Designing a two-helix minibinder against an anti-sigma factor antagonist

The target is an anti-sigma factor antagonist from Aeromicrobium, and the binder is a minibinder of 70 residues.

Target sequence: MTQQLTVGVRHEDPFTVIEVAGEIDIDTAPQLRDVVVEVTDAGADRLVFDLSGVTFVDSIGLGVFVLARKKMLLRQGSVAIVAPTRRVVAIFRISGLDELFRLRPTLAAVFADADPAEPA

Starting binder, the first parent sequence: SPVARKNHAVKREANQLIQELLAAEDRQSPEARRKSRRLHEDIMALADLFDAYVKERRRARAEGRPPPDA

Every structure described here is computed, and every change in binding reflects how a structure prediction model scored the interface of that variant; nothing was measured.

The first trial made two substitutions in the binder's second helix, I43→H and R57→E. The pair is predicted to bind far more weakly than the parent sequence. I43 had rested against the target's L62, and R57 against its P30. In the model, H43 hydrogen-bonds to the target's S59 and S95 and touches L62 and L97, while E57 has no steady contact. The new hydrogen bonds did not rescue the design, perhaps because a polar ring suits this largely apolar spot poorly, but the two changes cannot be separated. The parent sequence stayed as it was.

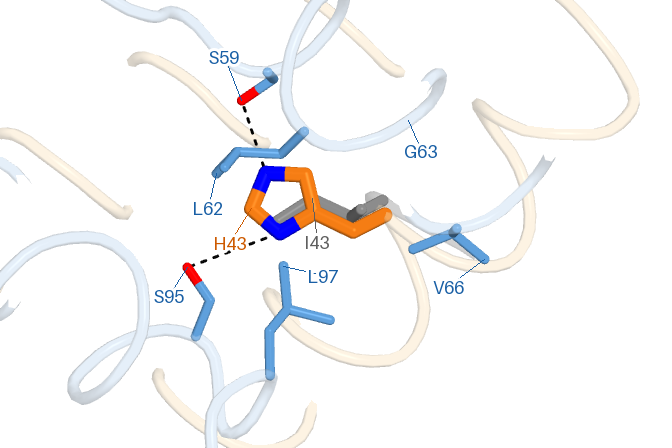
Close-up of I43→H, with the old side chain in gray, the new one in orange and the target's S59, L62, G63, V66, S95 and L97 in blue. The close-ups each come from a single predicted structure, whose polar contacts are dashed; the text follows the consensus of the predictions, so the two can differ.

The second trial replaced an acid in the middle of the second helix, D51→H. The calculation disfavored it plainly. D51 had formed a salt bridge with the target's R33 while also lying against L67. H51 kept the contact with L67 but lost the salt bridge. The likely reason is charge: histidine is not an acid and cannot offer R33 a negative partner. The parent sequence was kept.

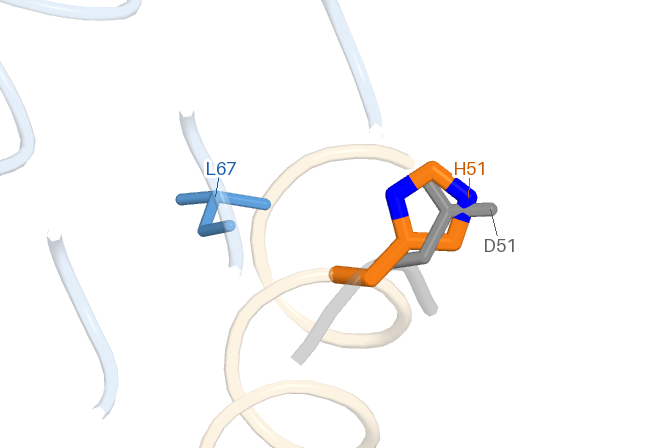
Close-up of D51→H beside the target's L67, with the old binder laid onto the new pose.

The third trial changed the same residue to its uncharged relative, D51→N. This variant, too, came out plainly behind in the prediction. Asparagine is almost the same size as aspartate and still touched the target's L67, but the salt bridge with R33 was gone. Since the side chain's size hardly changed, the missing negative charge is the probable cause. D51 remained in the parent sequence.

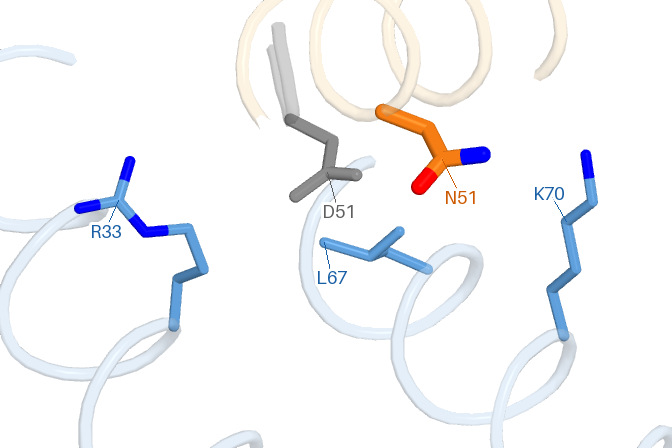
Close-up of D51→N, with the target's R33, L67 and K70.

The fourth trial moved to the first helix, with N15→D. By the model, the variant is much less likely to bind. The side chain of N15 had hydrogen-bonded to the target's S59, at both that residue's backbone and its side chain. D15 had no steady contact, and nearby binder residues shifted: K11 lost I60, and L22 lost I94. An added negative charge close to the target's D58 may be unwelcome here. The substitution was not carried forward.

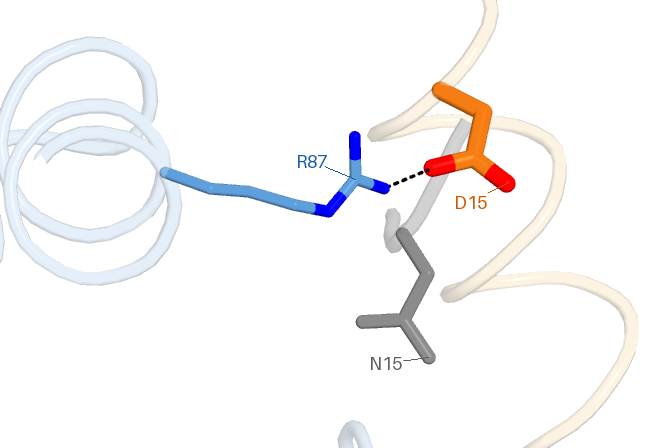
Close-up of N15→D, with the target's R87 and the old binder laid onto the new pose.

The fifth trial combined N15→V with R58→Q, the latter near the end of the second helix. The pair is computed to be strongly unfavorable. V15 made no steady contact, so the hydrogen bonds to the target's S59 disappeared. R58 had sat near R33, a positive charge facing another, and Q58 only grazed that residue. Valine cannot hydrogen-bond through its side chain, which may explain much of the loss, although neither change was tested alone. The parent sequence was unchanged.

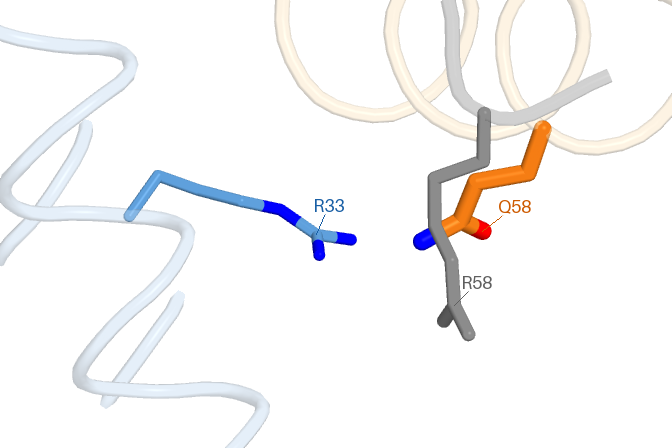
Close-up of R58→Q beside the target's R33, with the old binder laid onto the new pose.

The sixth trial joined L21→R in the first helix with F50→L in the second. It fell far behind the parent sequence in the prediction. F50 had reached six target residues: I26, A29, P30, R33, I60 and V64. L50 touched only G63 and V64, while R21 still met I94, as L21 had. Leucine's smaller side chain probably fills less of the space around F50, but the share owed to L21→R is unknown. Neither substitution was kept.

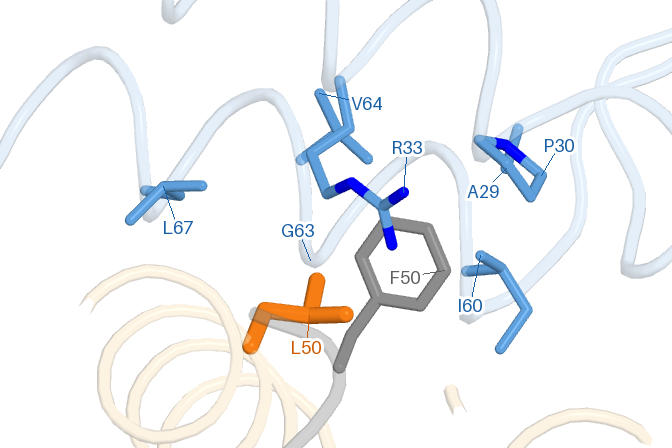
Close-up of F50→L, with the target's A29, P30, R33, I60, G63, V64 and L67.

The seventh trial changed two polar residues of the second helix, S36→F and D48→Q. The model strongly disfavored the result. S36 had hydrogen-bonded to the backbone of the target's I94, and D48 had formed a salt bridge with K70. The model could not place the variant with confidence, so its contacts cannot be compared. Phenylalanine cannot replace serine's hydrogen bond, nor glutamine the acid's charge, and either loss might have contributed. Both original residues stayed.

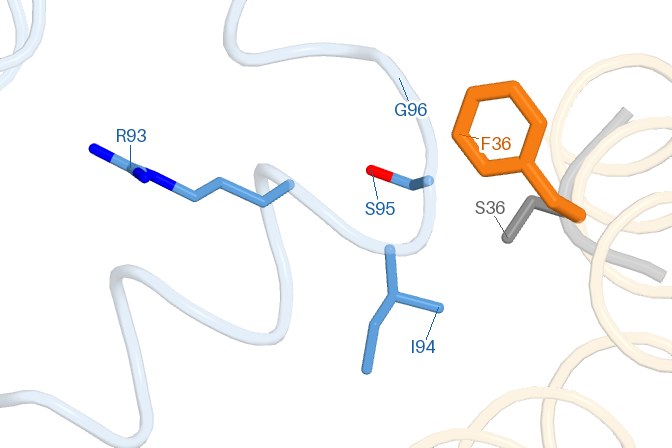
Close-up of S36→F, with the target's R93, I94, S95 and G96.

The eighth trial paired L46→K with D51→S, both in the second helix. It is predicted to bind far more weakly. L46 had rested against the target's S59 and I60, and D51 had held its salt bridge with R33. Again there was no trustworthy placement from which to read new contacts. Serine carries no charge to pair with R33, which agrees with the earlier changes at that position, but the effect of the lysine cannot be separated from it. The parent sequence stood.

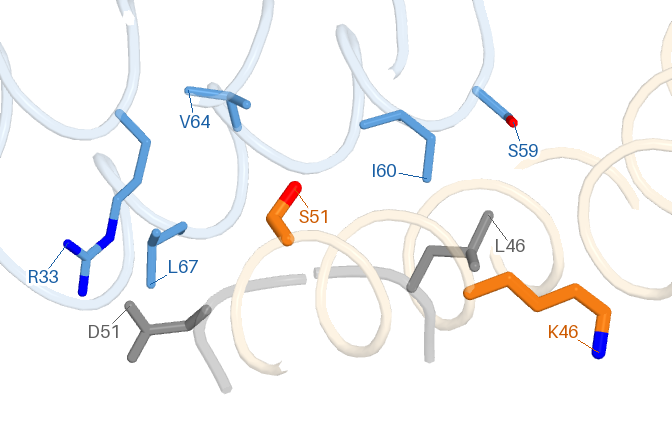
Close-up of D51→S and L46→K, with the target's R33, S59, I60, V64 and L67 and the variant laid onto the earlier design's pose.

The ninth trial tested F50→R alone. By the calculation it is heavily disfavored. The broad, mostly apolar contact of F50 gave way to a single contact, with the target's R33. That residue is itself positively charged, so the new arginine probably meets repulsion where the phenylalanine had met a mostly apolar surface. F50 was retained.

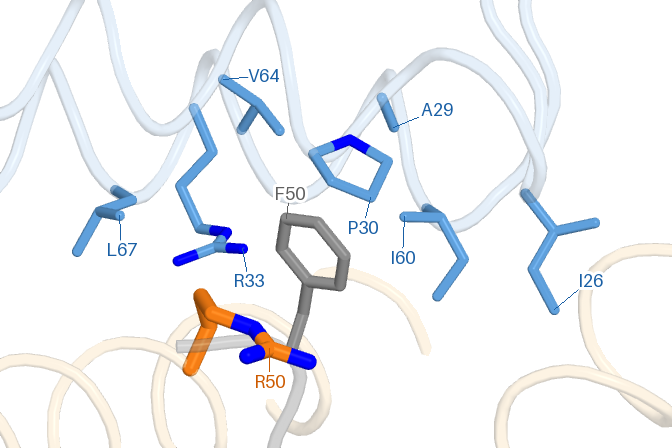
Close-up of F50→R, with the target's I26, A29, P30, R33, I60, V64 and L67.

The tenth trial kept an aromatic ring at that position, F50→Y, and added R57→V. The pair came out plainly behind, though not by as much as the arginine. Y50 touched the target's R33, I60, G63 and V64 but lost I26, A29 and P30, and V57 made no steady contact. Tyrosine's hydroxyl may be poorly suited to this apolar patch, though R57→V could also have played a part. The parent sequence was not altered.

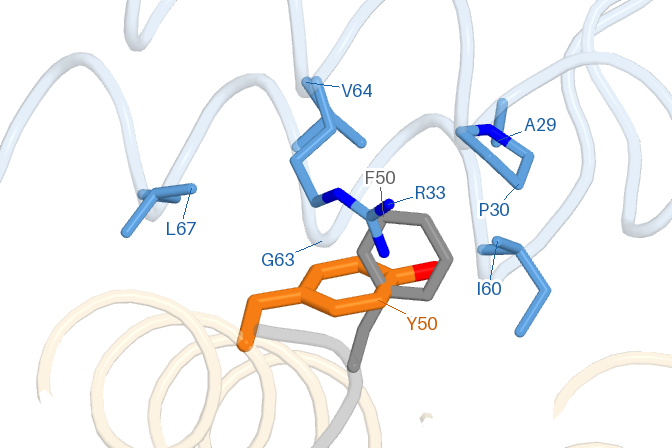
Close-up of F50→Y, with the target's A29, P30, R33, I60, G63, V64 and L67.

The eleventh trial returned to position 58 with a single substitution, R58→H. This one is predicted to bind more tightly than the parent sequence, by a plain margin. R58 had placed its positive charge near the target's R33. H58 instead hydrogen-bonds to D34, the neighboring acid. Exchanging a like-charge encounter for a polar partner is a reasonable explanation. R58→H was carried forward, so the parent sequence now contained H58.

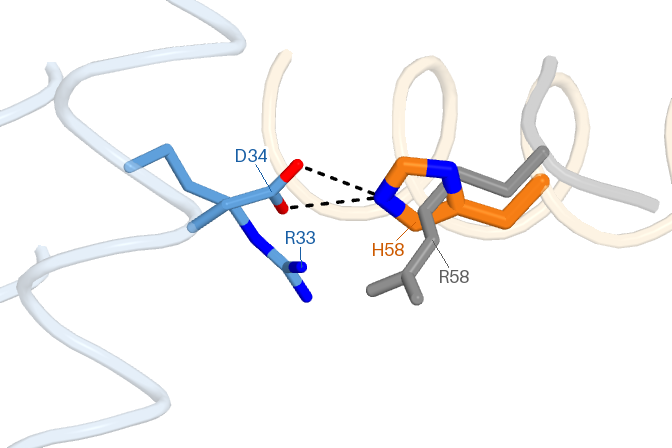
Close-up of R58→H, with the target's R33 and D34.

The twelfth trial, made in this new parent sequence, changed the loop between the helices, R27→L. The model scored it about level. R27 had lain against the target's I94, and L27 only grazed it. The contact appears to matter little, since weakening it cost almost nothing. The substitution was not carried forward.

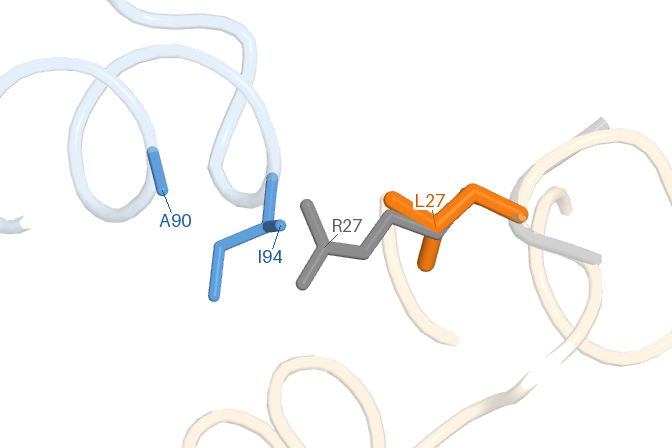
Close-up of R27→L, with the target's A90 and I94.

The thirteenth trial brought back two earlier substitutions together, N15→D and D51→H. In the prediction the pair was nearly even with the parent sequence. This time D15 kept hydrogen bonds to the target's S59, despite lying near the acid D58, and H51 hydrogen-bonded to R33 while still touching L67. These retained contacts may explain why the pair fared better than either change had in the starting sequence, but the parent sequence also differed by then. Neither was adopted.

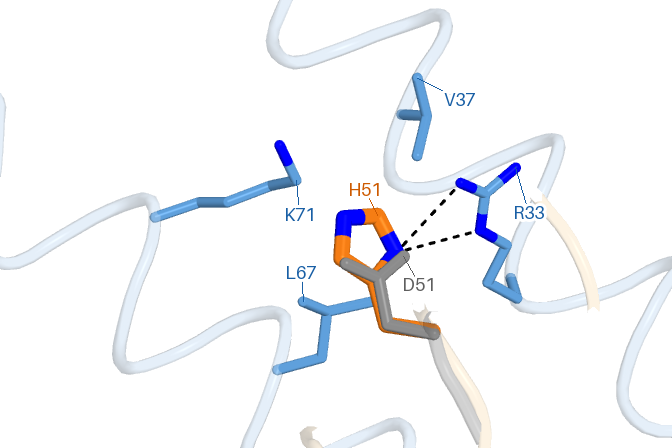
Close-up of D51→H, with the target's R33, V37, L67 and K71.

The fourteenth trial combined N7→V, early in the first helix, with R27→L. The calculation favored the pair plainly over the parent sequence. N7 had made no steady contact, while V7 lightly touched the target's I26 and I60. L27 again only brushed I94. Elsewhere, N15 gained a hydrogen bond to D58, although F50 lost contact with I26 and R33. Because R27→L alone had been nearly neutral, valine's apolar side chain near two isoleucines may have helped, but N7→V was never tested by itself. Both substitutions joined H58 in the parent sequence.

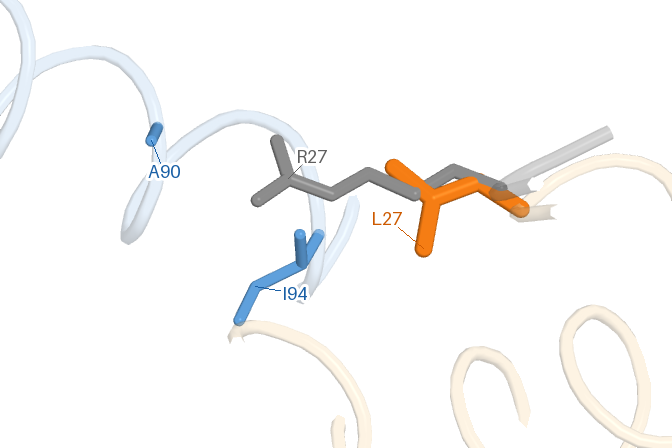
Close-up of R27→L in the trial that also carried N7→V, with the target's A90 and I94.

The fifteenth trial changed an apolar residue of the first helix, I18→S. By the model it was about as likely to bind as the parent sequence. I18 had touched the target's S59 and I94, and S18 barely reached I94. The small polar side chain gave up contact without a clear penalty, which suggests that I18 sits at a forgiving place. I18 stayed.

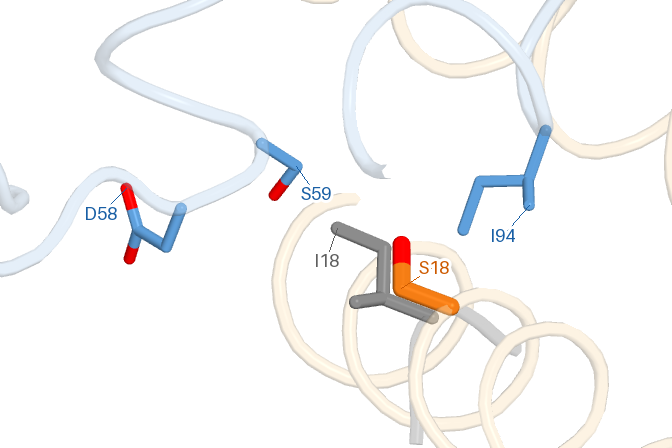
Close-up of I18→S, with the target's D58, S59 and I94.

The sixteenth trial made a conservative exchange in the second helix, L39→M. The prediction hardly moved. M39 kept both of L39's contacts, with the target's I94 and S95. The two side chains are both apolar and similar in size, which fits the result. L39 was retained.

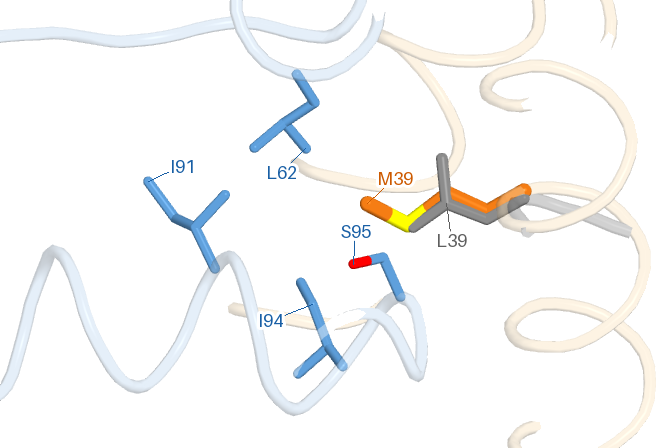
Close-up of L39→M, with the target's L62, I91, I94 and S95.

The best design overall is therefore the parent sequence left by the fourteenth trial, carrying N7→V, R27→L and R58→H. It is predicted to bind far more tightly than the starting binder.

Final binder: SPVARKVHAVKREANQLIQELLAAEDLQSPEARRKSRRLHEDIMALADLFDAYVKERHRARAEGRPPPDA

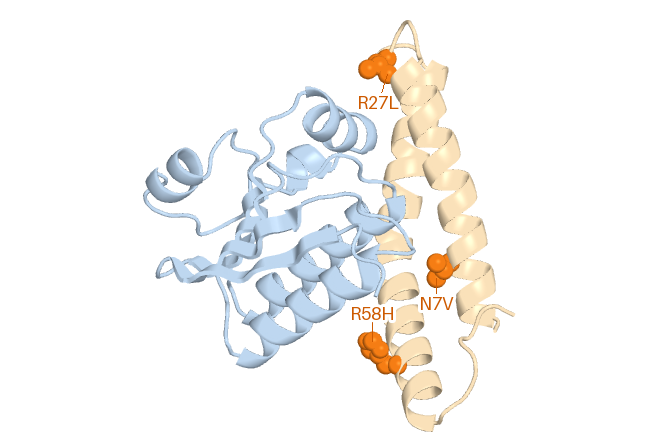
The whole final complex, with the target in pale blue, the binder in pale orange and the side chains that differ from the start shown as orange spheres.

Taken together, the predictions favor a binder whose second helix carries most of the interface. At position 50 they favor phenylalanine, set against the target's A29, P30, I60 and V64. Arginine alone was strongly disfavored there, while leucine and tyrosine also fell behind, though each came with another change. At position 51 they favor an acid facing R33. Histidine and asparagine each lost ground alone, although histidine was tolerated later alongside N15→D.

At position 15 the predictions favor asparagine, which can hydrogen-bond to S59 and, in the final design, to D58. Aspartate was costly alone in the starting sequence but not in the later pair, so that lesson depends on context. At position 58, histidine near D34 is preferred to arginine near R33. A valine at position 7 may help, but its effect was not isolated from that of R27→L.

Other contacts in the final model look useful but are less certain. S36 hydrogen-bonds to the backbone of I94, D48 pairs with K70, and I43 and L46 lie against apolar parts of the target; all were changed only in pairs, and all those pairs did badly. Positions 18, 27 and 39 accepted the single changes tried. The main things to avoid are a positive charge at position 50, the loss of the acid at position 51 without a replacement partner for R33, and the loss of hydrogen bonding at position 15.